A phenylalanine on one of the target's helices sat amid leucines and a methionine, forming a greasy patch with charged and polar residues around its rim. The target was a CBS domain-containing protein from Streptomyces, and the binder was a 72-residue helical miniprotein. Every structure and effect reported here came from computational prediction, and none was measured.

Target sequence: LDRGDREPLEAPVGAPATPYVADFVGADRGLKRLSVTPIEPGDLVRPPVVHLDDPLATAGERLRAEGARWAVVLDGEEKLHGWISSARTKDAEGTVGEQARRMEAWLPVGAPLKRAFATMLQHDAGWIAVLDPDADHRFLGVLTPAALHEALRRSTAADSRDVPRQDVALETVHAV

Starting binder sequence: DDDDRIFSSKRILFPLAEIFIELAEEAPPGDEARELIDDLKDLIKKIDIDKLDKKDFKKIKKILRKLIKFFR

Backbone model:
């Protein structure tokens, strides 16, 4: 541990690594927002939705008409089953349920954004389903990397707005 | 489809990397995280998104995993 040559007025004799301690207190504050910001319902994207018993031909026509590359698949109780790509509906007979892929990863609303980030990395997933555990795990929507980013921006903006409670010029001292 | 997964990984890793870069710009990270962020910035700047290969993908993913583990 290197000693600094500077002697702040408040530093004890022997000049401890005070600058390192002070910097450590402020470090990583931005990155830590990922751990403390919860998923809110307003952060979610509503994807196209199809159901297990829908005919593949009908689901496919709808997805192509909407320009959608994929849809969430729900069961008859509106619970998450999985997803289906538009490509899997092409020239296929039968039902959505016969071609859908199971979705194994989901998160409860209110979970920290860090969990969404980690889950996307773990599963190589471009979106994560979000359910409501207080409503029998009903499907609420999906979180994408873009939606995750926007949720963090909203959290940051709210914190900045809360800081300047005083309507005086001194609030510019915070230096945004 | 495997091709869809590879393109999805590009669509996942770059936006996630940008999140960390933006967070670091909002408040300075500590020395260890700063090093990882600098490596991430350099890698993203040098990689053409249309020319991303498996080695580049693994590097980005490894850095992101280290960053996410860095915080509880």

That phenylalanine was the target's F117. The binder's first helix laid L16, I19 and F20 against it, and the third helix added L64 and I68. Each step made swaps in the binder and was compared with the baseline, the best design up to that point.

## Step 1: positions 23 and 24

L to T at position 23, with A to E at position 24, was predicted to be very unfavorable for binding. In the first helix, L23 had rested on the target's G30 and L31, while A24 grazed L31. The variant could not be placed with confidence. Shortening the leucine and putting a charge beside a nonpolar surface were both plausible causes.

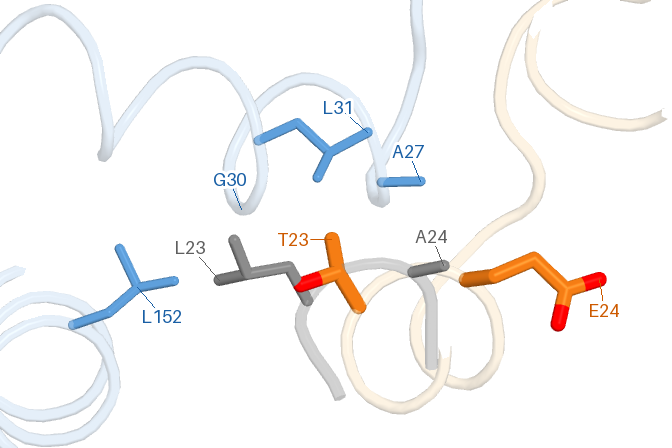
L to T at 23 and A to E at 24 near the target's G30, L31 and L152, with old side chains gray, new ones orange and target residues blue. Here and below, any dashes link polar atoms that lie close in one sampled model; some don't hold up in repeat predictions, and the text doesn't count them.

## Step 2: positions 22, 26 and 70

I'd call E to D at position 22, E to L at position 26 and F to L at position 70 about neutral for predicted binding. The shorter D22 still touched the target's H149 but lacked the glutamate's hydrogen bond to it and its salt bridge to R153. L26 lost the hydrogen bond to the target's T156, and position 70 had hardly been in contact. These polar links seemed dispensable, though a new backbone hydrogen bond from the binder's F71 to the target's S35 may have compensated. The baseline stayed.

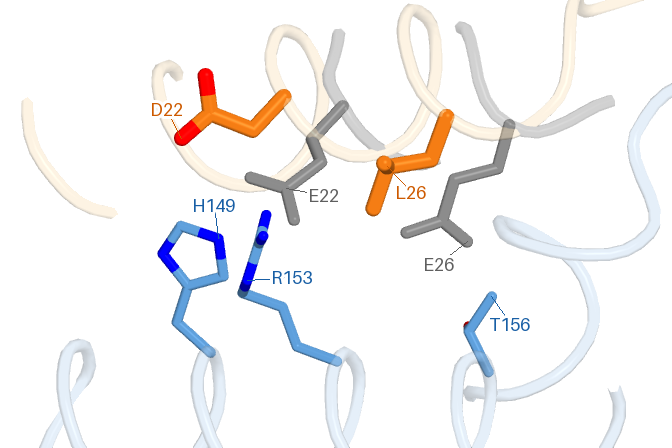
E to D at 22 and E to L at 26, with the target's H149, R153 and T156.

## Step 3: positions 11, 13 and 16

Predicted affinity after R to K at position 11, L to E at position 13 and L to H at position 16 turned out far lower. No reliable pose emerged. L16 had nestled among the target's F117, M120, L121 and P145, so a polar histidine there was my main suspect. However, E13 also put a charge near the target's L121, while K11 kept the positive charge that had faced its R69.

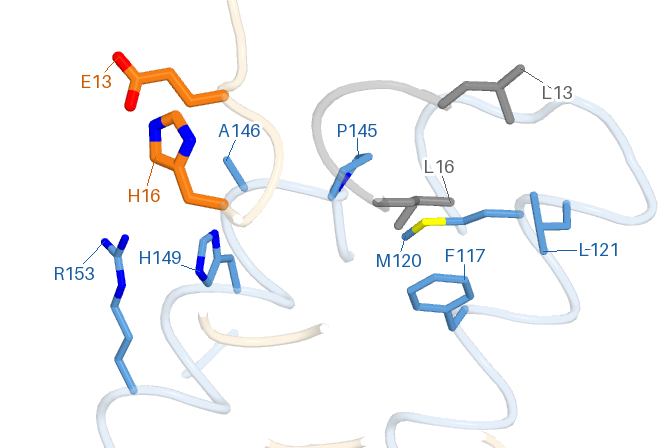
L to H at 16 and L to E at 13, overlaid on the earlier pose near the target's F117, M120, L121 and P145.

## Step 4: positions 22, 71 and 72

When E to N at position 22, F to W at position 71 and R to Y at position 72 were modeled, the complex was destabilized. N22 kept the hydrogen bond to the target's H149 but could not form the salt bridge to R153. At the binder's tail, W71 held on to the target's L31 and K114 but left D28, and Y72 leaned on K114. Larger rings brought no evident benefit, though no single swap could be blamed.

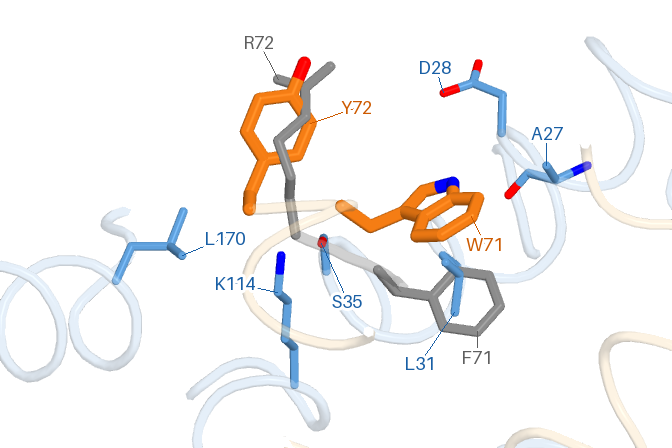
F to W at 71 and R to Y at 72, with the target's D28, L31, S35 and K114.

## Step 5: positions 1, 23 and 26

Carrying D to Q at position 1, L to A at position 23 and E to Y at position 26, the modeled complex appeared much less stable than the baseline. A23 still reached the target's L31 but no longer G30. Y26 lay against the target's T156 without the former hydrogen bond, and Q1 only brushed its R88. As in step 1, a steep drop accompanied a smaller residue at 23, suggesting that the leucine's bulk mattered.

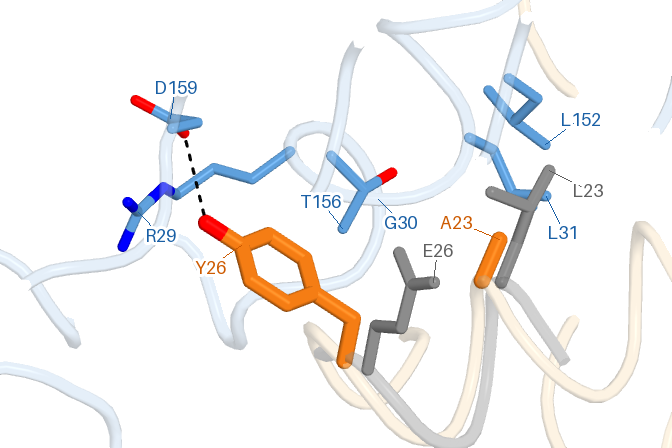
E to Y at 26 and L to A at 23, with the target's G30, L31, L152 and T156.

## Step 6: positions 6 and 9

Against the baseline, I to A at position 6 with S to P at position 9 likely won on predicted binding. Neither position held a steady contact before or after, but the binder's F7, between them, settled onto the target's W70 and W83. Proline often suits the start of a helix, and the pair may have repositioned the preceding loop. Both swaps entered the baseline.

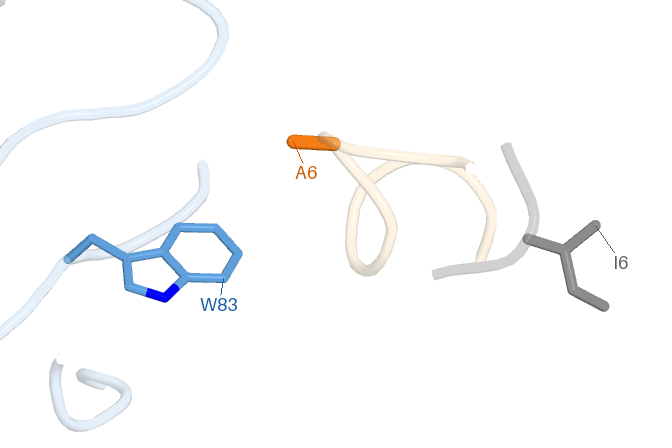
I to A at 6 near the target's W83, with the old binder overlaid on the new pose.

## Step 7: positions 13 and 20

L to M at position 13, with F to R at position 20, was strongly unfavorable for predicted binding. F20 had sat against the target's L31, L34 and F117, and the variant found no dependable pose. The swap at 13 was conservative and peripheral, so the likelier cause was arginine's charge on this hydrophobic patch.

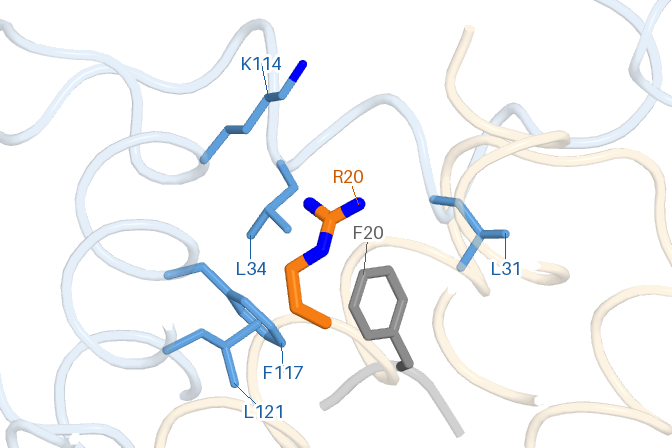
F to R at 20, overlaid on the earlier pose beside the target's L31, L34 and F117.

## Step 8: positions 7 and 72

I'd call F to I at position 7, with R to E at position 72, a loser for predicted binding. F7 had spread across the target's W70, W83, G126, W127 and V176, whereas I7 kept only G126. E72 gained a salt bridge to the target's K114, which apparently did not make up the difference. Backbone hydrogen bonds from the loop after the binder's first helix to the target's D28 also disappeared.

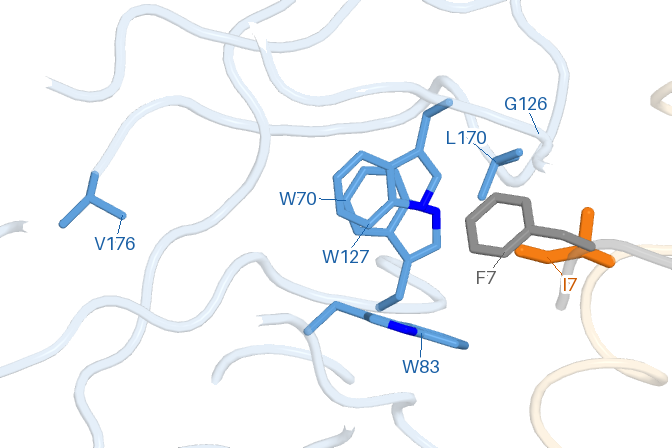
F to I at 7, with the target's W70, W83, G126 and W127.

## Step 9: positions 7 and 11

Computed affinity following F to L at position 7 and R to W at position 11 came out lower. Like isoleucine, L7 reached only the target's G126. W11 removed the like-charge pairing with the target's R69 but merely skimmed P145. Again, a branched side chain at 7 lost touch with the tryptophans.

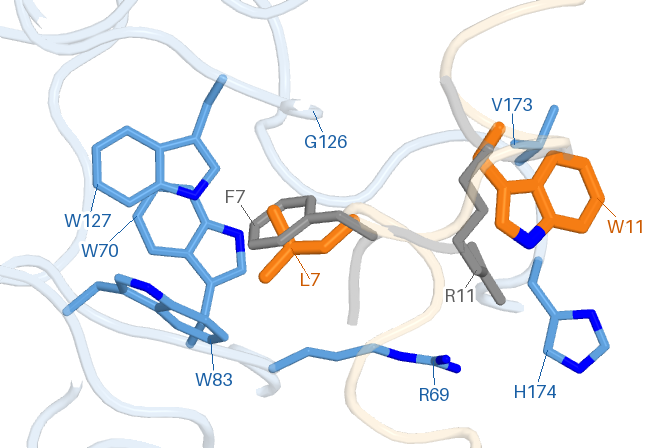
F to L at 7 and R to W at 11, with the target's R69, W70, W83 and G126.

## Step 10: position 7

When F to M at position 7 was modeled alone, the complex was essentially unaffected. M7 gave up the target's W70 and W83 but lay against A125 and W127. A ring therefore seemed optional, perhaps because a long, flexible side chain could still reach W127. The baseline kept F7.

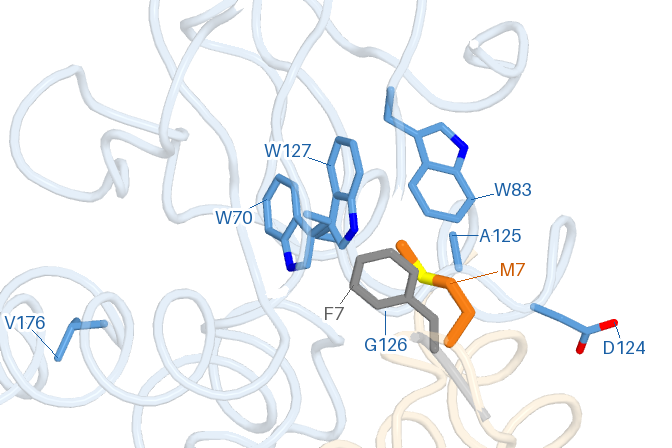
F to M at 7, with the target's W70, W83, A125 and W127.

## Step 11: position 20

Carrying F to M at position 20, the predicted complex appeared more stable than the baseline. M20 kept the target's L34 and F117 while letting go of L31, and the binder's L23 and F71 both gained contact with L34. Methionine, still nonpolar but slimmer, probably let its neighbors settle closer. This swap was carried forward.

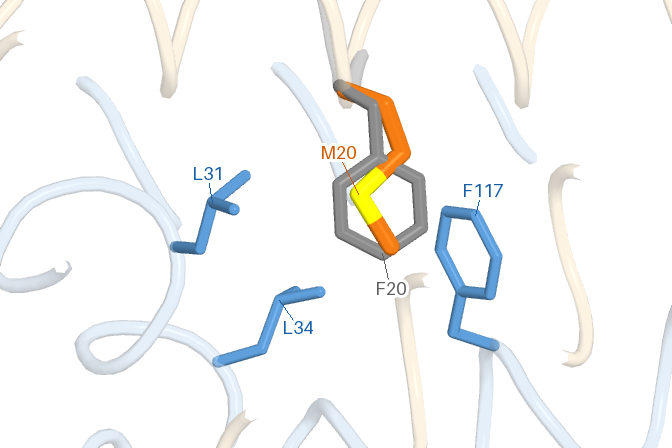
F to M at 20, with the target's L31, L34 and F117.

## Step 12: positions 22 and 27

Against the baseline, E to D at position 22 with A to S at position 27 likely came out ahead on modeled binding. In the loop after the first helix, the binder's A27 had simply touched the target's R29, whereas the hydroxyl of S27 could hydrogen-bond to the backbone of the target's R29 and G30. D22 kept a hydrogen bond to the target's H149 and lost the R153 salt bridge, while the binder's E26 engaged the target's G30 and T156. Serine looked the likelier contributor, but it was never tested alone. Both swaps were kept.

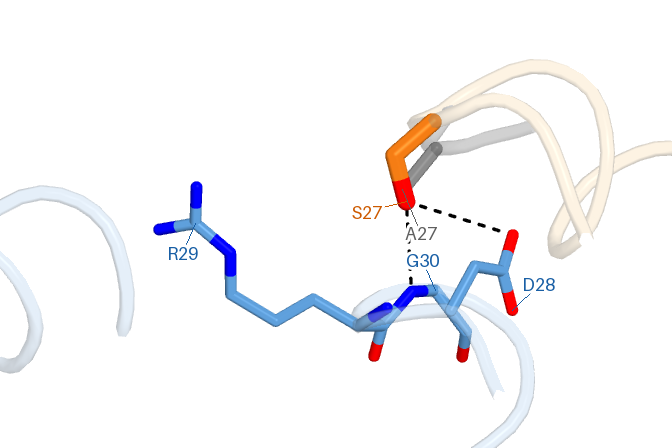
A to S at 27 beside the target's D28, R29 and G30, with the old binder overlaid on the new pose.

## Step 13: positions 16 and 65

L to I at position 16, with R to L at position 65, was computed to be highly unfavorable for binding. I16 retained the target's F117, M120 and L121 but lost P145, and L65 in the third helix moved onto L121. The pose shifted, pulling the binder's I19 off the target's L148. Isoleucine branches close to the backbone and may have fitted poorly, although L65 could also have contributed.

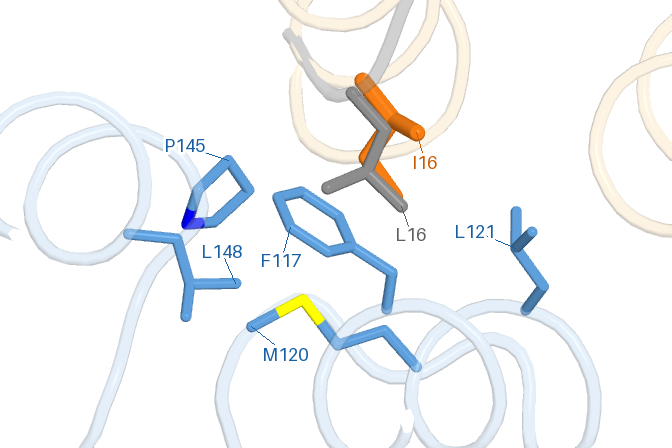
L to I at 16, with the target's F117, M120, L121 and P145.

## Step 14: positions 4 and 24

I'd call D to L at position 4, with A to P at position 24, a heavy loser for predicted binding. L4 lost the aspartate's contact with the target's A87, and P24 grazed the target's G30 instead of L31. The binder moved, and its L23 came away from the target's L34 and L152. Proline this late in a helix breaks backbone hydrogen bonding, which may have dislodged the neighboring leucine.

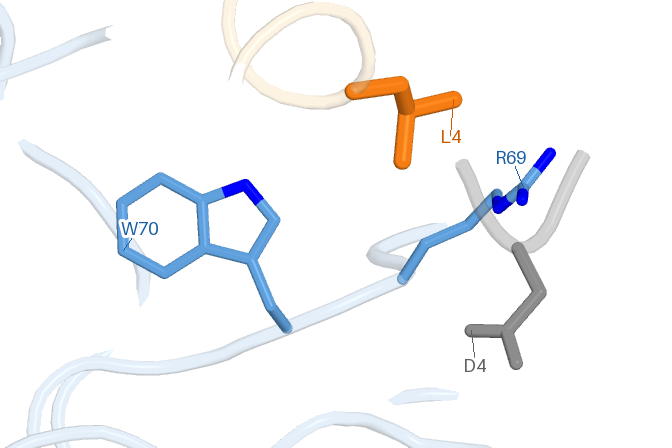
D to L at 4 near the target's R69 and W70, with the old binder overlaid on the new pose.

## Step 15: positions 15, 58 and 71

Predicted affinity following P to A at position 15, K to R at position 58 and F to I at position 71 turned out higher. A15 touched the target's P145 as the proline had, and position 58 stayed off the interface. I71 kept the target's L31 and a backbone hydrogen bond to K114, but released K32 and S35. In the shifted pose, the binder's I19 reached the target's P145, M20 regained L31, and R11 moved away from R69. Removing a proline from within the helix may have helped, but the swaps were not separated. All three were kept.

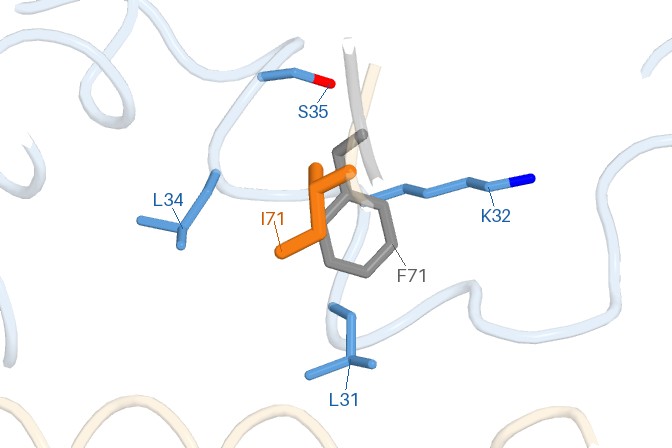
F to I at 71 with the target's L31, K32, L34 and S35, the old binder overlaid on the new pose.

## What the predictions favored

The best design combined the swaps from steps 6, 11, 12 and 15. It had a confidently modeled interface and was predicted to bind far better than the starting design.

Final binder sequence: DDDDRAFSPKRILFALAEIMIDLAEESPPGDEARELIDDLKDLIKKIDIDKLDKKDFRKIKKILRKLIKFIR

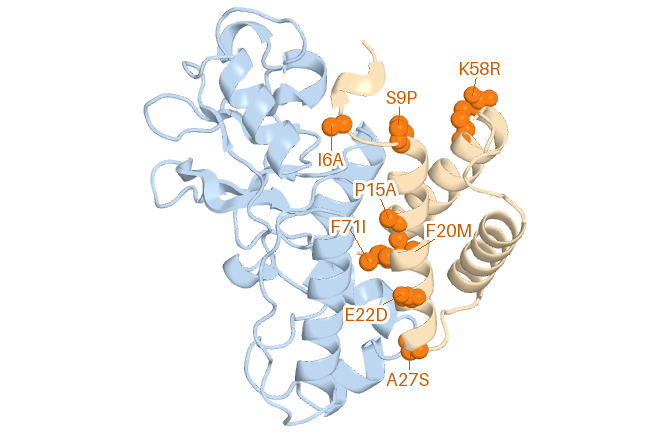
The whole final complex, with the target pale blue, the binder pale orange and side chains that differ from the start as orange spheres.

The predictions favored a nonpolar stripe along the binder's first helix: leucine at 16 against the target's F117, M120 and L121, methionine over phenylalanine at 20 against L31, L34 and F117, and a full-sized leucine at 23 against G30 and L31. The binder's I19, L64 and I68 completed this surface but were never varied.

At the edges, the models favored phenylalanine or methionine at binder position 7, reaching the target's W127, and a serine at 27 able to hydrogen-bond to the target's backbone. Aspartate at 22 sufficed for the target's H149, without the R153 salt bridge. Alanine at 6 and 15, proline at 9 and isoleucine at 71 appeared in improved designs, though only in combination.

The changes to avoid, all inferred from combined swaps, were polar or charged residues at 16 and 20, isoleucine at 16, smaller residues at 23, glutamate or proline at 24, and leucine or isoleucine at 7.